Researcher: The target is a DUF5666 domain-containing protein from unclassified Acidobacteriota.

Target sequence: MLQLALCMTAVSSVSATVLLPADFTTVVNDAGTIVHGRVVDVRSLLAGSSRAIESHVTVAVIESLKGAAGSFVTFRVPNGQVGRYRRILVGAPEFAPGDEIVVFLRGRAPAMPALYGLSQGLYRVSRTEGGAATVTPAARTADGTGAERIVRGDPARRPLPIRDFVRQVTAVLERGR

Starting minibinder: EELFTVNIKLRTKEGKIKEKVATVPESEIMSLVEKYAEEAEEEVATVRNKNGNIVSITEFPPQ

Structure prediction before any mutation:
Amino acid sequence: MLQLALCMTAVSSVSATVLLPADFTTVVNDAGTIVHGRVVDVRSLLAGSSRAIESHVTVAVIESLKGAAGSFVTFRVPNGQVGRYRRILVGAPEFAPGDEIVVFLRGRAPAMPALYGLSQGLYRVSRTEGGAATVTPAARTADGTGAERIVRGDPARRPLPIRDFVRQVTAVLERGR
Amino acid sequence: EELFTVNIKLRTKEGKIKEKVATVPESEIMSLVEKYAEEAEEEVATVRNKNGNIVSITEFPPQ
Repeated sequence: MLQLALCMTAVSSVSATVLLPADFTTVVNDAGTIVHGRVVDVRSLLAGSSRAIESHVTVAVIESLKGAAGSFVTFRVPNGQVGRYRRILVGAPEFAPGDEIVVFLRGRAPAMPALYGLSQGLYRVSRTEGGAATVTPAARTADGTGAERIVRGDPARRPLPIRDFVRQVTAVLERGR
Repeated sequence: EELFTVNIKLRTKEGKIKEKVATVPESEIMSLVEKYAEEAEEEVATVRNKNGNIVSITEFPPQ
């Protein structure tokens, strides 16, 4: 998607704007649930009648930004490793216990939700030693194969304070009401 | 009922390189990959949708 590059060209003269991916408003509105939390379990398995490799990611919820969430949320991603087989899904991120994330989920209980748009629905949270938290959008695989890749120089991928991110999500939700 | 093109490239335990191509529904992809597992030292299955785009890669062994 090159729309971000075009938006960056247009936005370069505005410099004071919080820079988010060009599709941010759409992703916030389309997600059924938006959760800030910490990954506590990742389990890969053969799922459904297709026996496709997928992972179930369980998140201890720190804060629900959209929708109702309990203390834990489990969502599915269509990648992982079962036995000697590894499935790499184009654009799908990987997760590990300890990861702090903001995830945009599609689907509602009782069905297990899925990650929205794969990497579009994922932000990674980093904390300094002082506890200040920043969020960065997950990088997307540029060549359609393999793992998540960071694209240098994309302003929409710069870390921003989590407080500012939450404010932007809230603003979108209030505007859509 | 959507069909996928699965290209399987494998190296046998004897070192022979084989390539297989099949068009199957999603439910048969993993069975197709497993079919060659006993003879393969290494196997990579590349799955393409009807538009020719790679949607997944399954590898054995991992990496």

Modeller: All structures and binding outcomes here come from computation, not measurement.

Researcher: Do T58->I and F60->A give the binder better affinity than it starts with?

Modeller: Yes, better predicted affinity. The starting design has no reliable placement on the target. Now, in the binder's fourth strand, I58 rests against target Y85, and A60 against target R84 and Y85. A greasier side chain at 58 and less bulk at 60 may help the strand settle, though their effects can't be separated. This becomes the current lead.

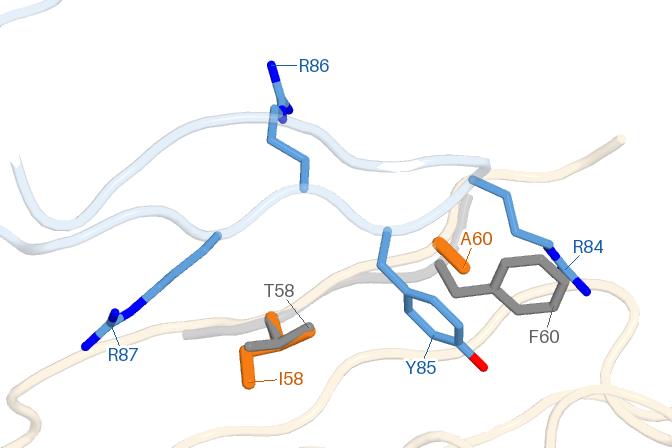
T58->I and F60->A near target R84, Y85, R86 and R87, with old side chains gray, new ones orange and target residues blue. These views use one predicted model apiece and draw its polar contacts as dashes; only those that persist from model to model count as bonds in the text.

Researcher: In which direction does P61->F push binding?

Modeller: Sharply upward in the model. The proline, in the binder's tail, only grazes target R84. F61 lies against target Q81 and R86, and its backbone hydrogen-bonds with R84. Phenylalanine offers a broad ring and the backbone NH that proline lacks, which probably outweighs some contacts lost elsewhere. The current lead takes on F61.

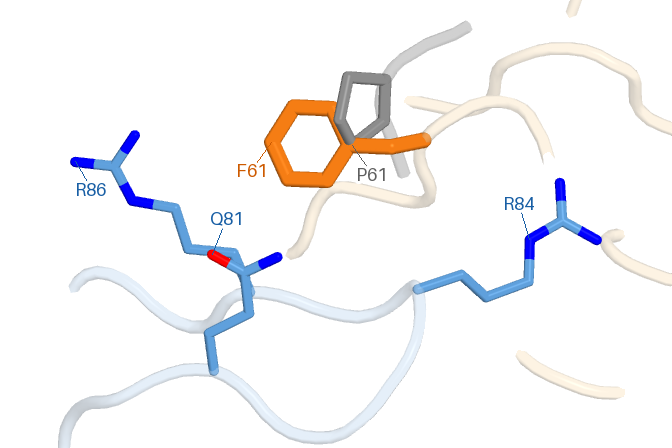
P61->F with target Q81, R84 and R86.

Researcher: Is the binder improved by E26->I with I57->R?

Modeller: It appears not; predicted binding worsens greatly. Binder position 26, in the helix, loses its faint touch on target R87. R57 keeps the backbone pairing with target I88 and adds side-chain contact, but the salt bridge from binder E59 to target R86 disappears. Added positive charge may suit this arginine-rich surface poorly, though either substitution could be responsible.

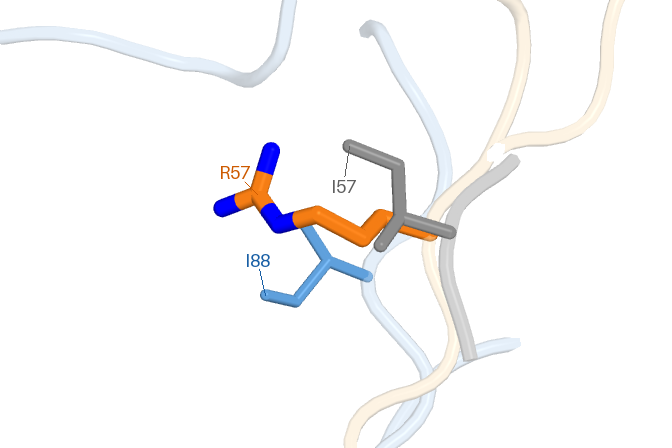
I57->R with target I88.

Researcher: What would you anticipate from A40->L with I58->V?

Modeller: A steep predicted decline. The binder's loop residue 40 still hydrogen-bonds to target R84 through its backbone, and 58 still skims target R86 and R87. Binder F61 slips off target Q81, but the contacts hardly explain so large a drop.

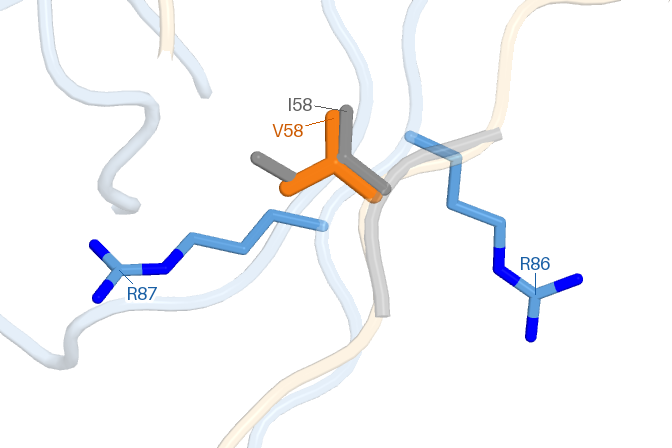
I58->V with target R86 and R87.

Researcher: Is the variant with A37->W and A40->Y a stronger binder than the current lead?

Modeller: No, it is predicted to be far weaker, with no dependable binding position. In the current lead, both alanines hydrogen-bond to target R84 through their backbones, and A37, in the helix, nestles against target Y85. Large rings may prevent that close approach.

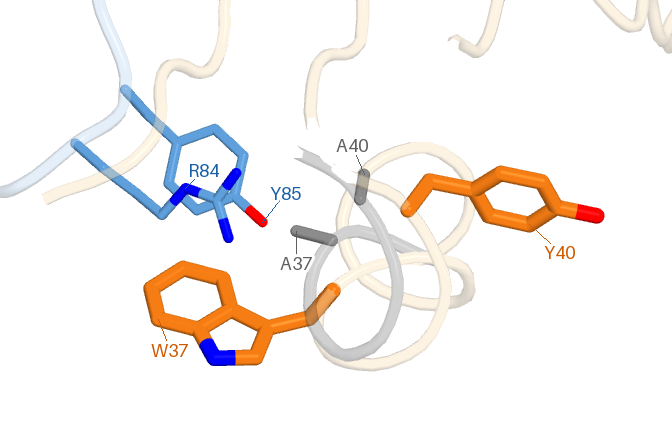
A37->W and A40->Y with target R84 and Y85.

Researcher: What is the expected outcome of E59->V with F61->D?

Modeller: Probably diminished binding. V59 keeps the backbone pairing with target R86 but loses the salt bridge. D61 forms its own bridge to R86 and a hydrogen bond to target Q81, while giving up the ring's packing. The new polar contacts apparently don't repay the combined losses.

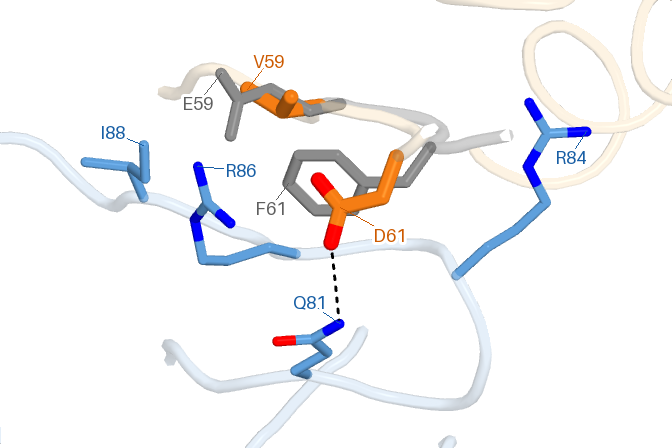
F61->D and E59->V with target Q81, R84, R86 and I88.

Researcher: Does E39->I give better affinity than the current lead has?

Modeller: No, poorer predicted affinity. Neither residue at this helix position makes lasting contact with the target, although binder F61 loses touch with target Q81. Removing negative charge could matter opposite so many arginines, but no direct contact explains it.

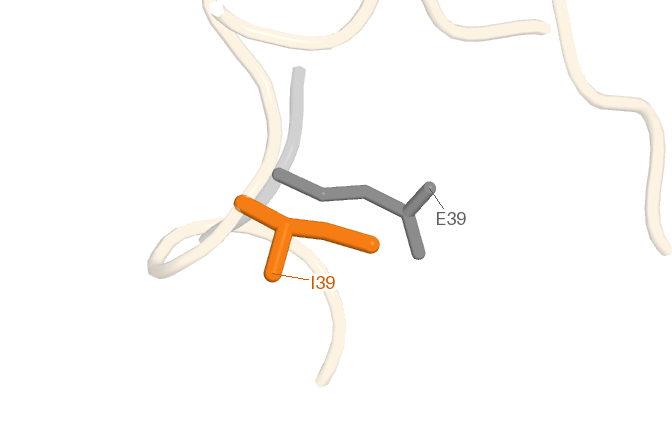
E39->I, with no target residue near enough to draw.

Researcher: Which way do E41->R and I54->F push binding?

Modeller: Far downward, by prediction. Position 41, in the binder's third strand, keeps its backbone hydrogen bond to target R84, and loop position 54 still only brushes target V90. The bridge from binder E59 to target R86 is lost. Charge reversal near R84 is a plausible cause, but the phenylalanine could also contribute.

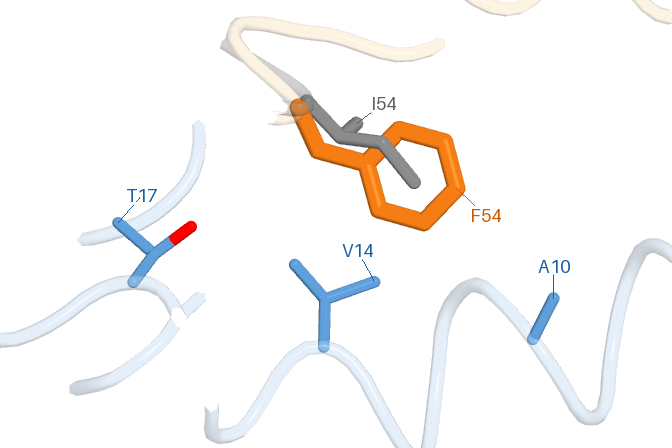
I54->F with target A10, V14 and T17, the old binder overlaid on the new pose.

Researcher: Is the binder improved by A40->M?

Modeller: It appears not; predicted binding is about the same. The hydrogen bond to target R84 uses the backbone, and methionine preserves it. Position 40 can therefore hold something longer than alanine, so size there alone may not explain the earlier paired declines. The current lead keeps A40.

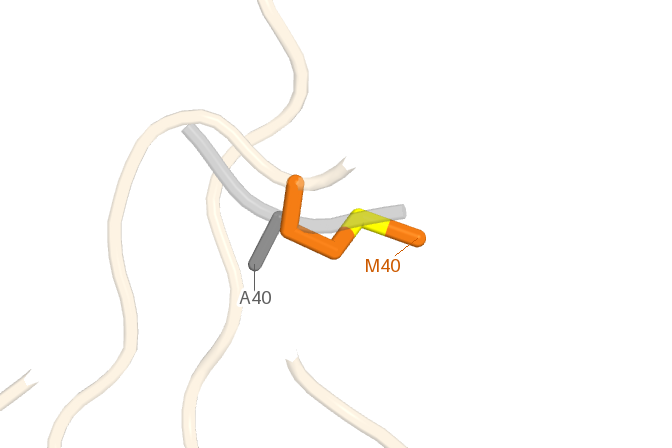
A40->M, with no target residue near enough to draw.

Researcher: What would you anticipate from E42->I?

Modeller: A large decline in modelled binding. Both residues at this third-strand position make only glancing contact with target R84, yet the whole binder shifts. Its fourth strand gains contacts with target Y85 and I88, while helix residues M30 and E34 leave Y85 and A37 loses its hydrogen bond to R84. The glutamate may help orient the binder indirectly.

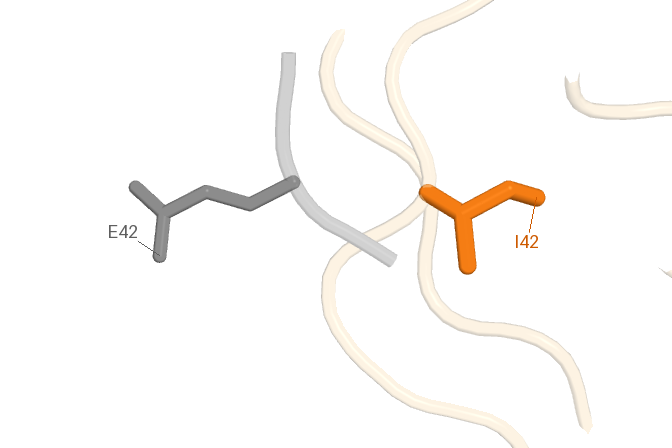
E42->I, with the old binder overlaid on the new pose and no target residue near enough to draw.

Researcher: Is the variant with E34->D and E59->N stronger than the current lead?

Modeller: No, much weaker in the prediction. Binder E34 bridges to target R51 and leans on target Y85, whereas D34 only hydrogen-bonds to Y85. N59 keeps its backbone pairing with target R86 but loses the salt bridge. Aspartate is probably too short, and asparagine has no charge, though their shares of the drop are unknown.

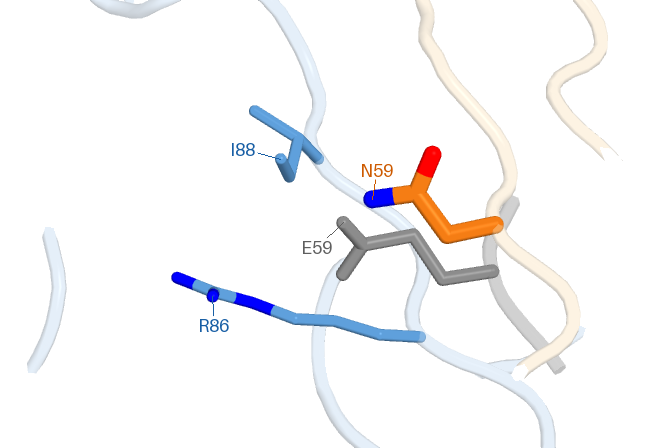
E59->N with target R86 and I88.

Researcher: What is the expected outcome of M30->F with I57->F?

Modeller: Probably improved binding. In the binder's helix, M30 touches target R51, I53 and Y85; F30 keeps these and also reaches L46. F57 retains the backbone pairing with target I88 and adds packing against it. Binder E34 loses contact with Y85, but the rings seem to cover these nonpolar patches more fully. Both enter the current lead, with the credit undivided.

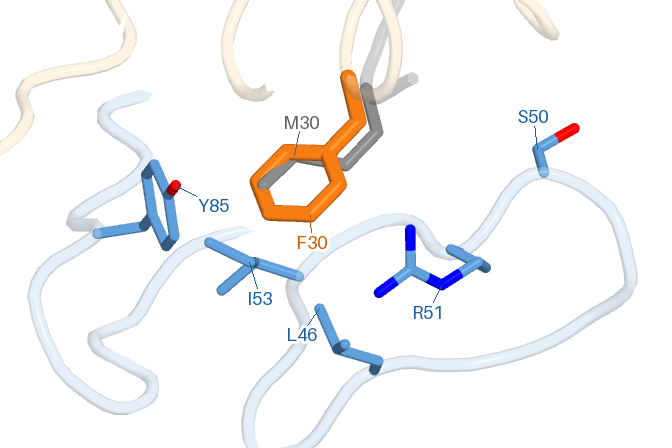
M30->F with target L46, S50, R51, I53 and Y85.

Researcher: Does F30->Y give better affinity than the current lead has?

Modeller: No, far poorer predicted affinity, and the binder's placement becomes uncertain. F30 sits among target L46, R51, I53 and Y85, and tyrosine adds only a hydroxyl. This largely nonpolar site, which accommodates methionine and phenylalanine, may lack room or a hydrogen-bond partner for it.

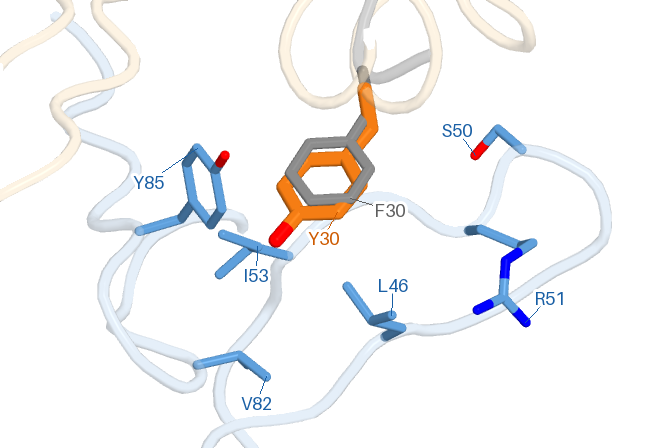
F30->Y with target L46, S50, R51, I53, V82 and Y85.

Researcher: In which direction does S56->V push binding?

Modeller: Nowhere; the prediction stays roughly put. In the fourth strand, serine touches target L89, and valine touches both L89 and R87. The added contact brings no evident benefit, so S56 stays.

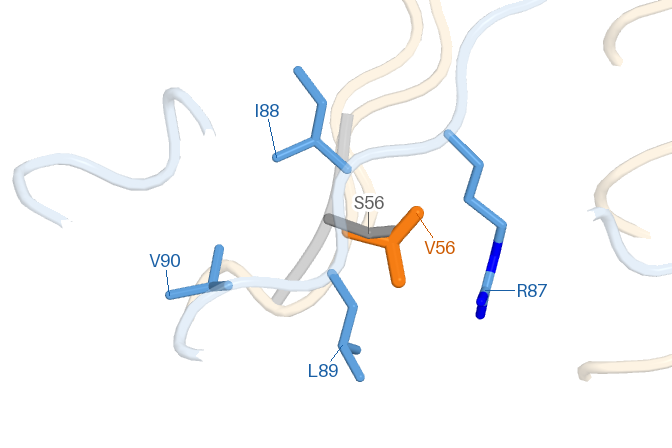
S56->V with target R87, I88, L89 and V90.

Researcher: Is the binder improved by V33->T with A37->I?

Modeller: It appears not; predicted binding falls sharply. Binder V33 sits against target Y85, which the more polar threonine scarcely reaches. I37 touches target R84 and Y85 but loses alanine's backbone hydrogen bond to R84. Binder E26 gains a bridge to target R87, while E59 loses its bridge to R86. Crowding at 37 would also fit the tryptophan result, though neither trial changes that position alone.

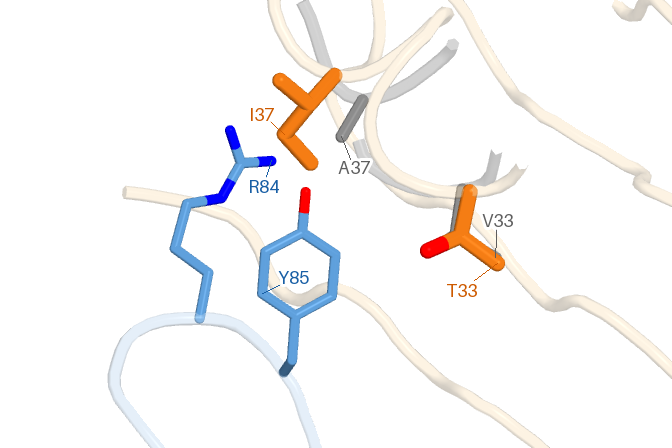
A37->I and V33->T with target R84 and Y85.

Researcher: What would you anticipate from E26->A?

Modeller: Essentially no predicted change. The glutamate's marginal contact with target R87 vanishes and seems dispensable. That points toward I57->R in the earlier pair, although isoleucine at 26 need not behave like alanine. The current lead keeps E26.

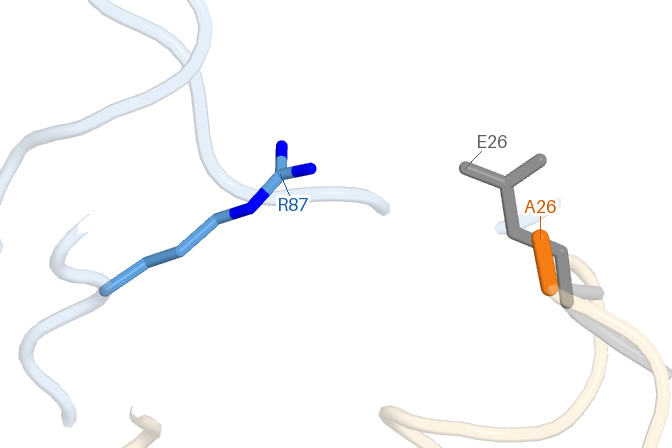
E26->A with target R87.

Researcher: Which design is best overall?

Modeller: The one carrying M30->F, I57->F, T58->I, F60->A and P61->F. It is predicted to bind far better than the start, with a confidently modelled interface.

Final sequence: EELFTVNIKLRTKEGKIKEKVATVPESEIFSLVEKYAEEAEEEVATVRNKNGNIVSFIEAFPQ

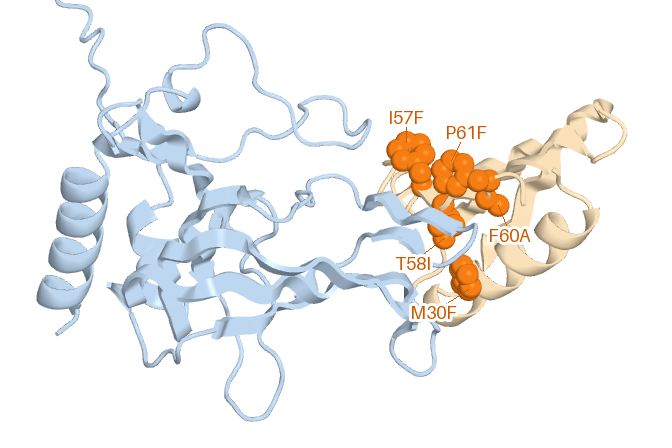
The final complex, with the target pale blue, the binder pale orange and side chains that differ from the start as orange spheres.

Researcher: What does this target want from a binder?

Modeller: The predictions favor a strand paired along the target's backbone, with binder V55, F57, E59 and F61 opposite target V90, I88, R86 and R84. Phenylalanine at 61 has the clearest individual support. Phenylalanine at 57 comes with an improving pair, as do isoleucine at 58 and alanine at 60.

On the binder's helix, they favor phenylalanine at 30 against target L46, R51, I53 and Y85, with nonpolar V33 and small A37 beside Y85. Glutamates at 34 and 59 reach target R51 and R86, while the backbones of binder 37, 40 and 41 hold target R84. Binder positions 26, 40 and 56 tolerate alanine, methionine and valine respectively, without predicted gain.

The predictions argue against proline at 61, tyrosine at 30, and isoleucine in place of E39 or E42. Less certainly, since these come from paired substitutions, they disfavor bulk at 37, arginine at 41 or 57, and shortening or neutralizing the bridging glutamates.